Q: How does a small helical binder grip a surface where greasy and aromatic side chains lie beside charged ones, without burying polar groups unpartnered?

A: That is the problem this site poses on an Rrf2 family transcriptional regulator from Spirochaetota. All structures and binding outcomes here are computed, not measured.

Q: The target sequence is: MRLTTKGRYGVRAVVNLAAAVGNEPISISYIAKKEQLSPEFLEQIFFRLKKAGLIRSVRGPKGGFVLNYKPSEISVKTILDAVGEPLFPAPCADHGTKACPQQEGCLISPIWQDFYELMRKYLSAISLKDIVENKRVPAGLPAAR

The starting binder, a 63-residue minibinder, is: ASEEEARIRRIIEIMRRQARRFLLELLGGDTDNPWDTEGIAEAFREMYRRFMRELDRRRRARD

Computed backbone of the complex, before any changes:
């Protein structure tokens, strides 16, 4: 299971907002230029982040976007949920319902549930502050350049 | 019995490797995972122990 472009760029975009001195508004065009990303794709990401309440728009010539919360209050899990990054979907969830014929007595479903909960808890424990301060993130994170 | 144990062990190891790869891609890193891998490794060991207890319970219930 691999991280999609939505997850990577969602995290990179929010890191740019968190790195802004004094919580200054940051424009999509600035981030797109700095990160060498499509402005149209960033607009989709920011639309989702705003719908989730993680950011708000600021109007005017020095406008852009700001975080609605402190970096310590935003987890990696929250960012991934906001951008719609699927987190380790169960094999049985591909039908849009829990239509697995082996649901009763199945050992795979409980193993997957434990794995999902483990990953959910772990990603929920990593804050945006942890990423910005680079305490647990190696040098060369693509968004950092 | 030992076949079921080996299958569960393989599935959990696959999930552990997937989790490690996902975290590296999300947060960056080299071959030496920069995140607290001992904490997550212990969580996977506990998950394995829980499933071995459940498997034993099912064997006893069938008898």
């Amino acid at each position: 299971m691999r991280l999609t472009t939505k997850g990577r760029y969602g995290v990179r975009a929010v890191v740019n907002l968190a790195a802004a001195v004094g919580n200054e508004p940051i424009s999509i065009s600035y981030i797109a230029k700095k990160e060498q990303l499509s402005p149209e794709f960033l607009e989709q990401i920011f639309f989702r982040l705003k719908k989730a309440g993680l950011i708000r728009s600021v109007r005017g010539p020095k406008g852009g976007f700001v975080l609605n919360y402190k970096p310590s209050e935003i987890s990696v899990k929250t960012i991934l949920d906001a951008v719609g990054e699927p987190l380790f979907p169960a094999p049985c969830a591909d039908h849009g319902t829990k239509a697995c014929p082996q649901q009763e007595g199945c050992l795979i479903s409980p193993i997957w549930q434990d794995f999902y909960e483990l990953m959910r808890k772990y990603l929920s424990a990593i804050s945006l502050k942890d990423i910005v301060e680079n305490k647990r993130v190696p040098a060369g994170l693509p968004a950092a350049r | 019995a030992s076949e079921e144990e080996a299958r569960i062990r393989r599935i959990i190891e696959i999930m552990r490797r997937q989790a490690r790869r996902f975290l590296l891609e999300l947060l960056g890193g080299d071959t030496d995972n920069p995140w607290d891998t001992e904490g997550i490794a212990e969580a996977f060991r506990e998950m394995y122990r829980r499933f071995m207890r459940e498997l034993d319970r099912r064997r006893r219930a069938r008898d």

How do they meet?

A: In the model, two binder helices and their connecting loop cover the target's N-terminus and its stretch from Gly105 to Val137. This design is the current lead, against which edits are judged until a better one replaces it.

Q: What would you expect Q18S with G39T to do to binding?

A: Probably nothing, so the current lead stays. Binder Ser18 rests against target Met1, which glutamine only grazed, and the previously free position 39 brushes target Ala139 and Leu141. These contacts seem peripheral.

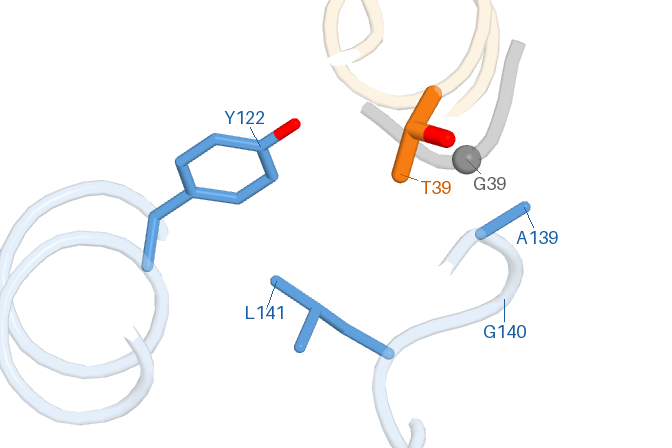
G39T near target Tyr122, Ala139 and Leu141, with the old side chain gray, the new orange and target residues blue. Here and below, any dashes link polar atoms that lie close in one sampled model; a bond that most other predictions lack is treated as absent in the text.

Q: Is F22Y with E25P expected to enhance or reduce affinity?

A: It is expected to reduce it, and no reliable pose emerges. Binder Phe22 lay against target Leu3 and Leu123, while Glu25 paired with target Arg2. Proline removes that charge and may disrupt the first helix, though neither edit is isolated.

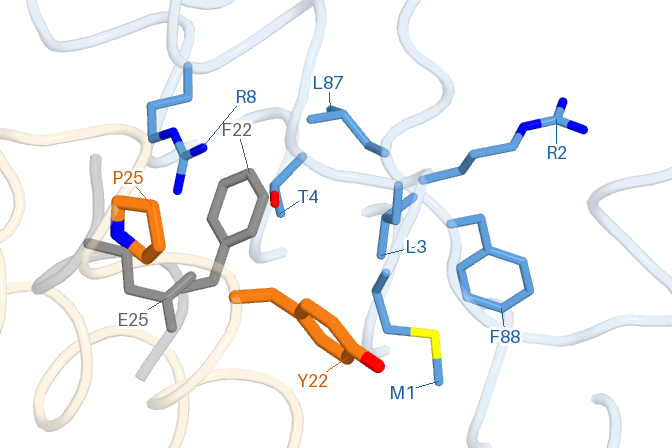
F22Y and E25P near target Met1, Arg2 and Leu3.

Q: Would Q18Y with E25Q bind less well than the current lead?

A: No, it is predicted to bind about as well, and is set aside. The pose shifts, binder Tyr18 reaches target Met1 and Phe115, and Gln25 gives up the salt bridge to target Arg2. Either that bridge matters little or the changes cancel.

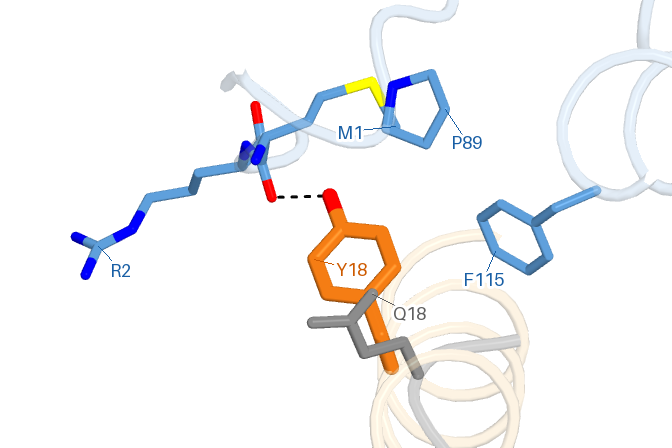
Q18Y near target Met1 and Phe115.

Q: How does binding shift, if at all, with I40F, R50L and F51L?

A: The prediction shifts downward, with the placement uncertain. Binder Ile40 touched target Tyr122, Arg50 paired with target Asp114, and Phe51 covered target Pro110 and Ile111. Leaving the aspartate without its partner is one plausible cost.

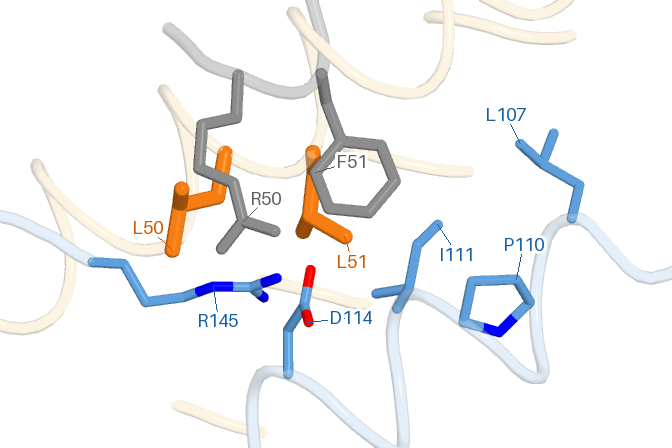
F51L and R50L near target Pro110, Ile111 and Asp114.

Q: What should L27V, P34I and F44Q do to binding strength?

A: Probably weaken it, and the model cannot settle on a pose. Binder Leu27 met target Ile131, Pro34 skimmed target Arg136, and Phe44 lay against target Phe115 and Leu118. Glutamine would seem a poor match for that greasy pair.

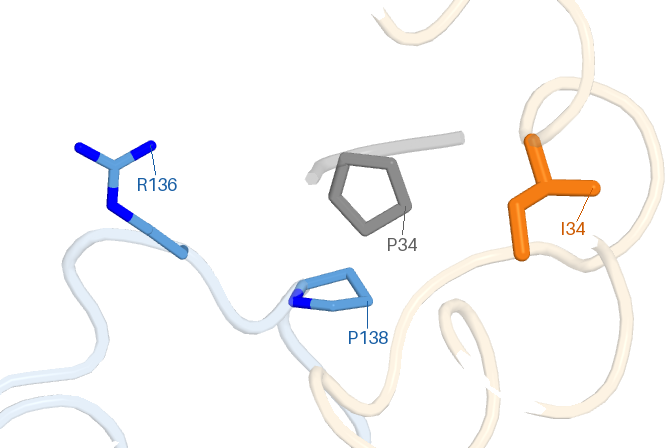
P34I near target Arg136 and Pro138, with the variant laid onto the earlier design's pose.

Q: Are M15L, A19F and E54R together affinity-enhancing or affinity-reducing?

A: They are expected to be strongly enhancing, and all enter the current lead. Binder Ala19 reached only target Met119, whereas Phe19, in a shifted pose, also meets target Met1, Phe115 and Tyr122, apparently filling a hydrophobic hollow. Binder Leu15 keeps target Trp112 and Phe115 but releases Ile111. Binder Arg54, replacing a largely unengaged glutamate, lies against target Pro110 and pairs with Asp114. The credit belongs to the set.

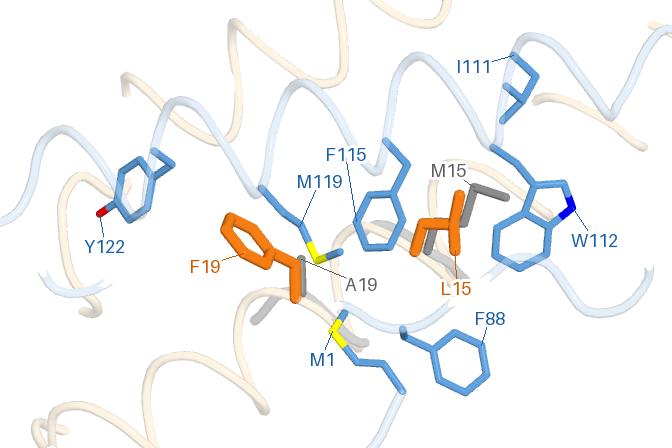
A19F and M15L near target Met1, Trp112, Phe115, Met119 and Tyr122.

Q: Would F22Y with F51Q bind less well than that?

A: No, it is predicted to bind better, and both edits carry forward. Binder Tyr22 keeps target Met1 and Leu3, trading Leu123 for Met119. Where binder Phe51 offered only nonpolar contact with target Leu107 and Ile111, Gln51 stays against Ile111 and hydrogen-bonds to target Asp114 and the Pro110 backbone. Tyrosine's acceptance here suggests proline was the earlier trouble.

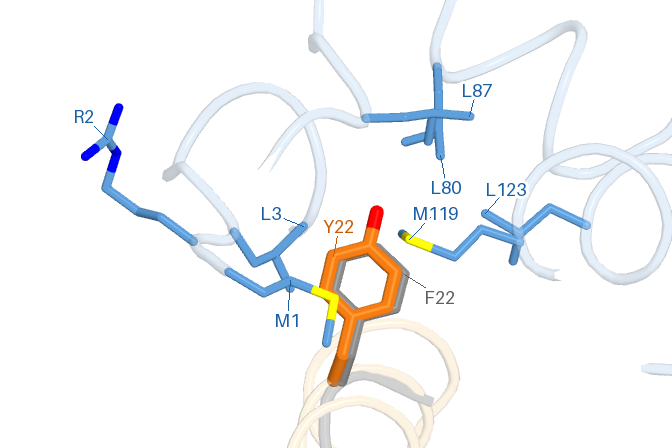
F22Y near target Met1, Leu3, Met119 and Leu123.

Q: Which way does binding move with I40V and Q51L?

A: Downward, in the model. Binder Val40 still touches target Tyr122, and Leu51 still touches target Pro110 and Ile111, but the glutamine's hydrogen bonds vanish. This spot may want a polar tip, although the smaller valine could contribute.

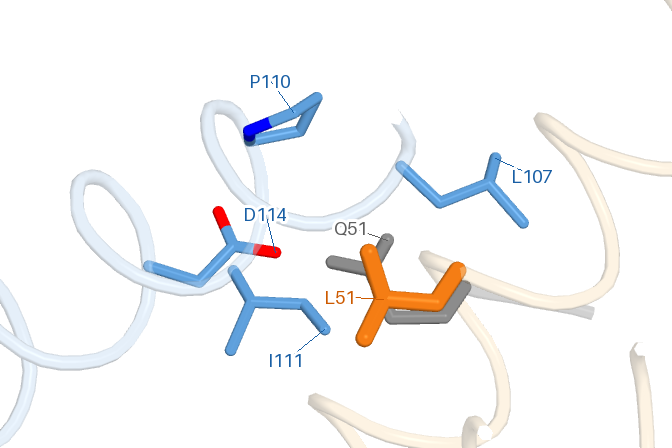
Q51L near target Pro110, Ile111 and Asp114.

Q: What do you expect from R9A with I40L?

A: Probably stronger binding, and this step becomes the current lead. Binder position 9 has no lasting target contact either way, and Leu40 meets target Tyr122 as isoleucine did, so those contacts don't explain the gain. Elsewhere, binder Phe19, Leu27 and Trp35 pick up target Leu123, Ile126 and Asp130 respectively, suggesting snugger seating.

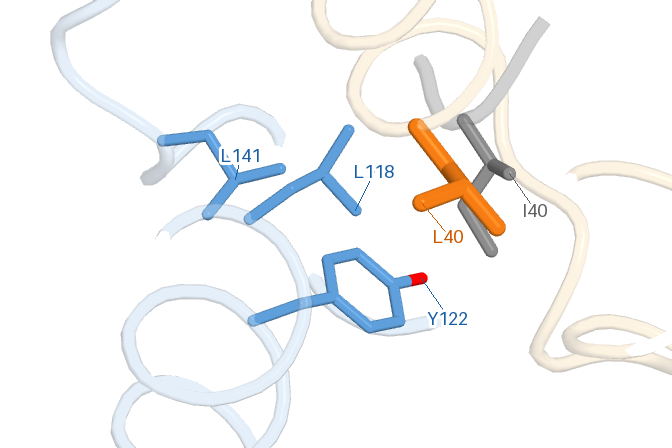
I40L near target Leu118, Tyr122 and Leu141.

Q: Is E25Y with M47S enhancing or reducing?

A: It is expected to reduce affinity. Binder Tyr25 leans more fully on target Leu3 and Arg8. Binder Ser47 hydrogen-bonds to target Asp114 but abandons methionine's contacts with target Ile111 and Phe115, and binder Ile8 and Ile11 also lose Ile111. The new bond may not repay the lost nonpolar cover.

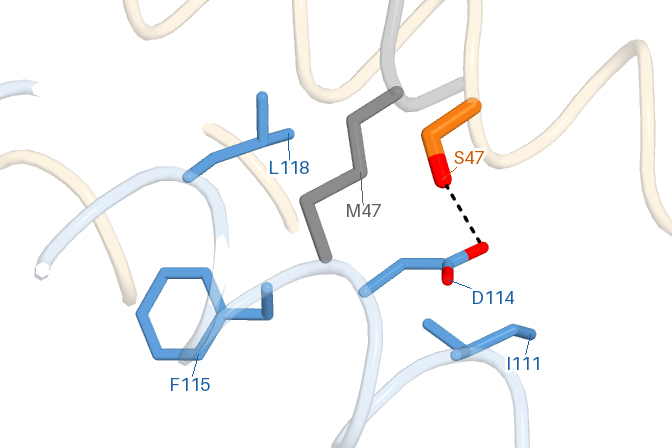
M47S near target Ile111, Asp114 and Phe115.

Q: Would E25D, L40I and R50F bind less well than the current lead?

A: Yes, far less well, by prediction. Binder Asp25 remains marginal and Ile40 still meets target Tyr122, but binder Thr37 loses its hydrogen bond to that tyrosine. Binder Phe50 puts a ring against target Asp114 in place of a salt bridge, probably a poor exchange beside a carboxylate.

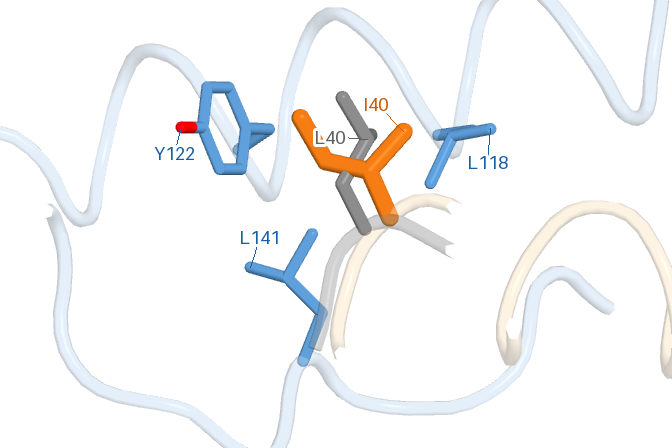
L40I near target Leu118, Tyr122 and Leu141.

Q: How does binding shift with W35H, E46F and L55F?

A: It is computed to shift downward. Binder Trp35 spanned target Ile126, Asp130, Ile131 and Val137, with a backbone hydrogen bond to target Tyr122; histidine holds none of these. Binder Phe46 and Phe55 merely skim target Pro142 and Leu107, so the loop's lost grip is the likeliest cause.

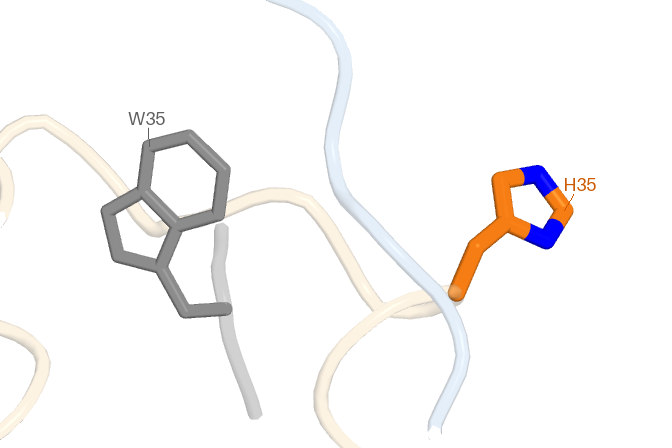
W35H, with the old binder laid onto the new pose and no target residue close enough to draw.

Q: What would I8R, L40A and F44H do to binding?

A: Probably weaken it greatly, leaving no dependable pose. Binder Ile8 covered target Ile111, Leu40 met target Tyr122, and Phe44 met target Phe115 and Leu118. Each edit shrinks a nonpolar contact or makes it polar, so any could be responsible.

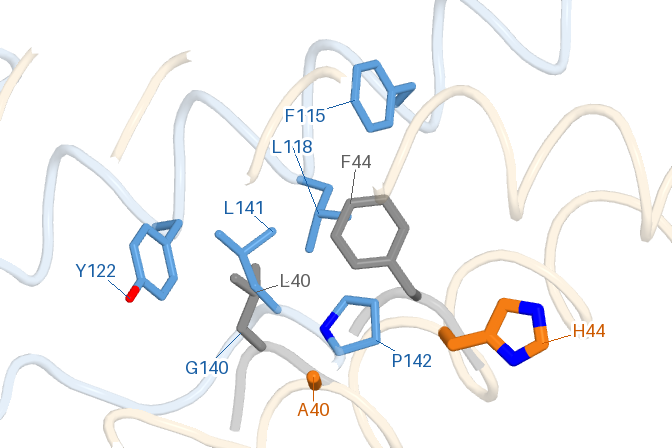
L40A and F44H near target Phe115, Leu118 and Tyr122.

Q: Do F19G and L27V enhance or reduce affinity?

A: They are expected to reduce it sharply, with no trustworthy placement. Glycine removes the binder's ring from among target Phe115, Met119 and Tyr122 and may loosen the helix. Valine has less reach than binder Leu27, which touched target Val76, Ile126 and Ile131.

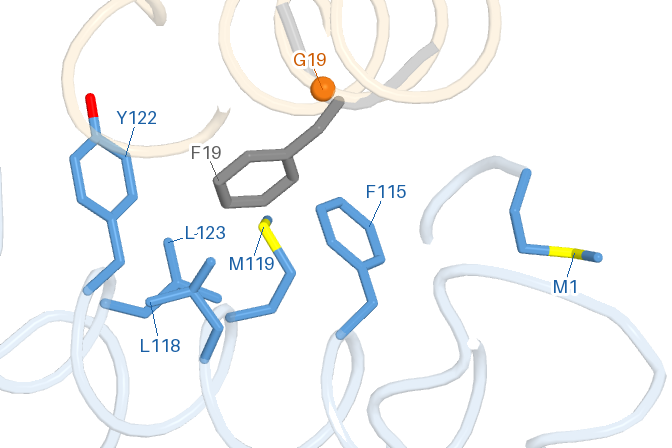
F19G near target Met1, Phe115, Met119 and Tyr122.

Q: Would I11V, F19Y and G39L bind less well than the current lead?

A: Yes, much less well in the model. Binder Val11 keeps target Ile111 and Leu39 gains target Leu141, but Tyr19 loses phenylalanine's contacts with target Leu118 and Leu123. A hydroxyl may fit badly in this greasy hollow, though it is not tested alone.

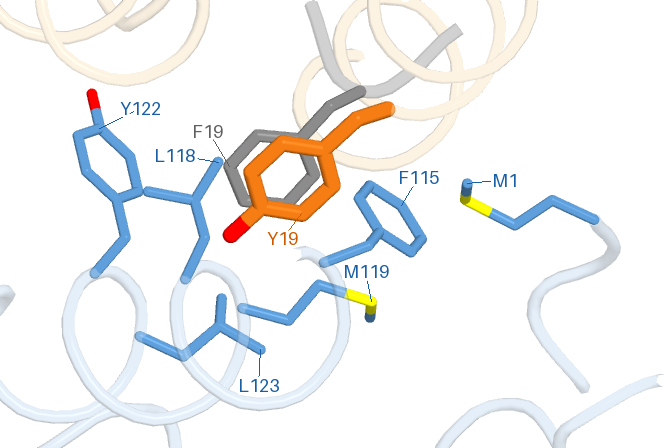
F19Y near target Phe115, Leu118, Met119 and Leu123.

Q: Does binding shift with I11L and E42R?

A: It isn't predicted to shift, so the current lead stays. Binder Leu11 adds target Ile108 and Trp112 to its Ile111 contact, while binder position 42 stays clear of the target. More contact need not mean a better design.

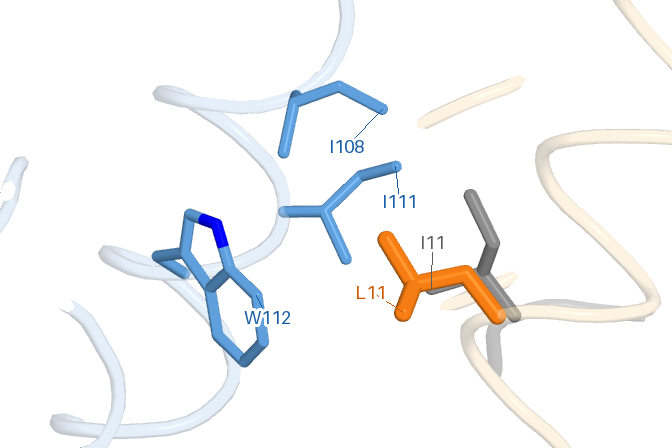
I11L near target Ile108, Ile111 and Trp112.

Q: What would you expect of L15V with W35I?

A: Probably weaker binding. Binder Val15 retains target Trp112 and Phe115, but Ile35 only grazes target Tyr122 and Arg136, and binder Thr37 loses its hydrogen bond. Like histidine, isoleucine seems unable to replace tryptophan's broad ring.

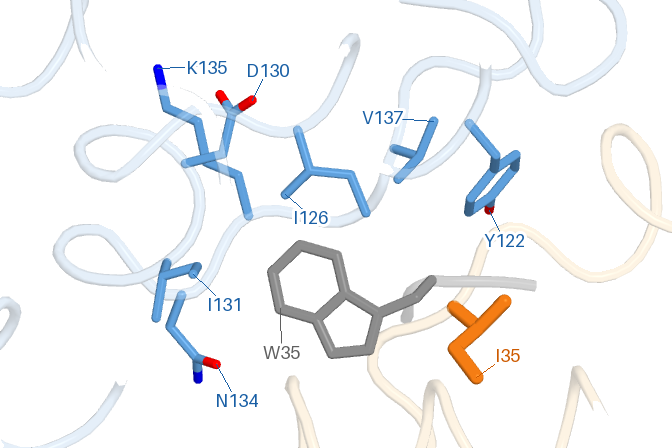
W35I near target Tyr122, Ile126, Ile131 and Val137.

Q: Is L26Y with L40F enhancing or reducing?

A: It is expected to be strongly reducing. Binder Tyr26 leaves target Val11 and Leu80 for Gly7 and Arg8, keeping Leu3. Binder Phe40 leaves target Tyr122 and just brushes Leu141, and binder Thr37 again loses its bond. Both rings may be too bulky for where the leucines sat.

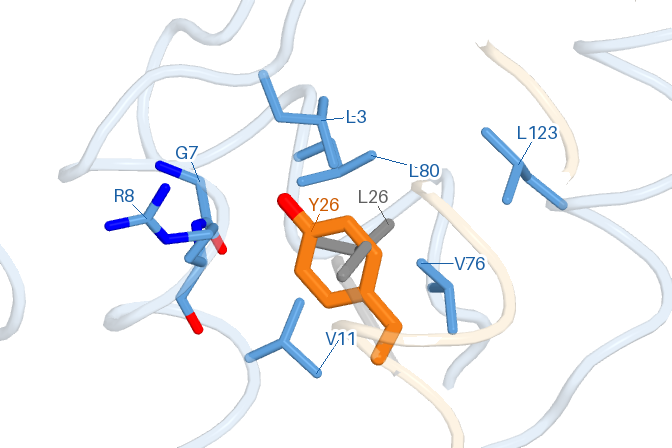
L26Y near target Leu3, Gly7, Arg8, Val11 and Leu80.

Q: Which design is best overall?

A: The one carrying R9A, M15L, A19F, F22Y, I40L, F51Q and E54R. It has a confidently modelled interface and is predicted to bind far better than the start.

Its sequence is: ASEEEARIARIIEILRRQFRRYLLELLGGDTDNPWDTEGLAEAFREMYRRQMRRLDRRRRARD

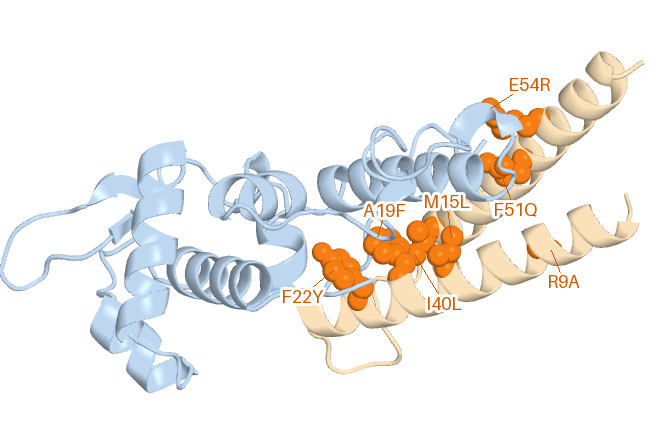
The final complex, with the target pale blue, the binder pale orange and side chains that differ from the start as orange spheres.

Q: What does this target want from a binder?

A: The predictions favor a nonpolar core with polar partners at its rim, though grouped edits make each assignment an inference. On the binder, Phe19 fills the hollow around target Phe115, Met119 and Tyr122, supported by Leu15, Phe44 and Met47. Leucines suit binder positions 26, 27 and 40, and an aromatic ring suits 22. Binder Trp35 and Thr37 hold the loop against target Tyr122 and its surroundings, while binder Arg50 and Gln51 give target Asp114 a positive charge and a hydrogen bond.

The predictions disfavor shrinking the core or making it polar, adding a hydroxyl at binder position 19, placing rings at 26 or 40, replacing Trp35, putting proline within the first helix, and swapping the partners of target Asp114 for greasy side chains.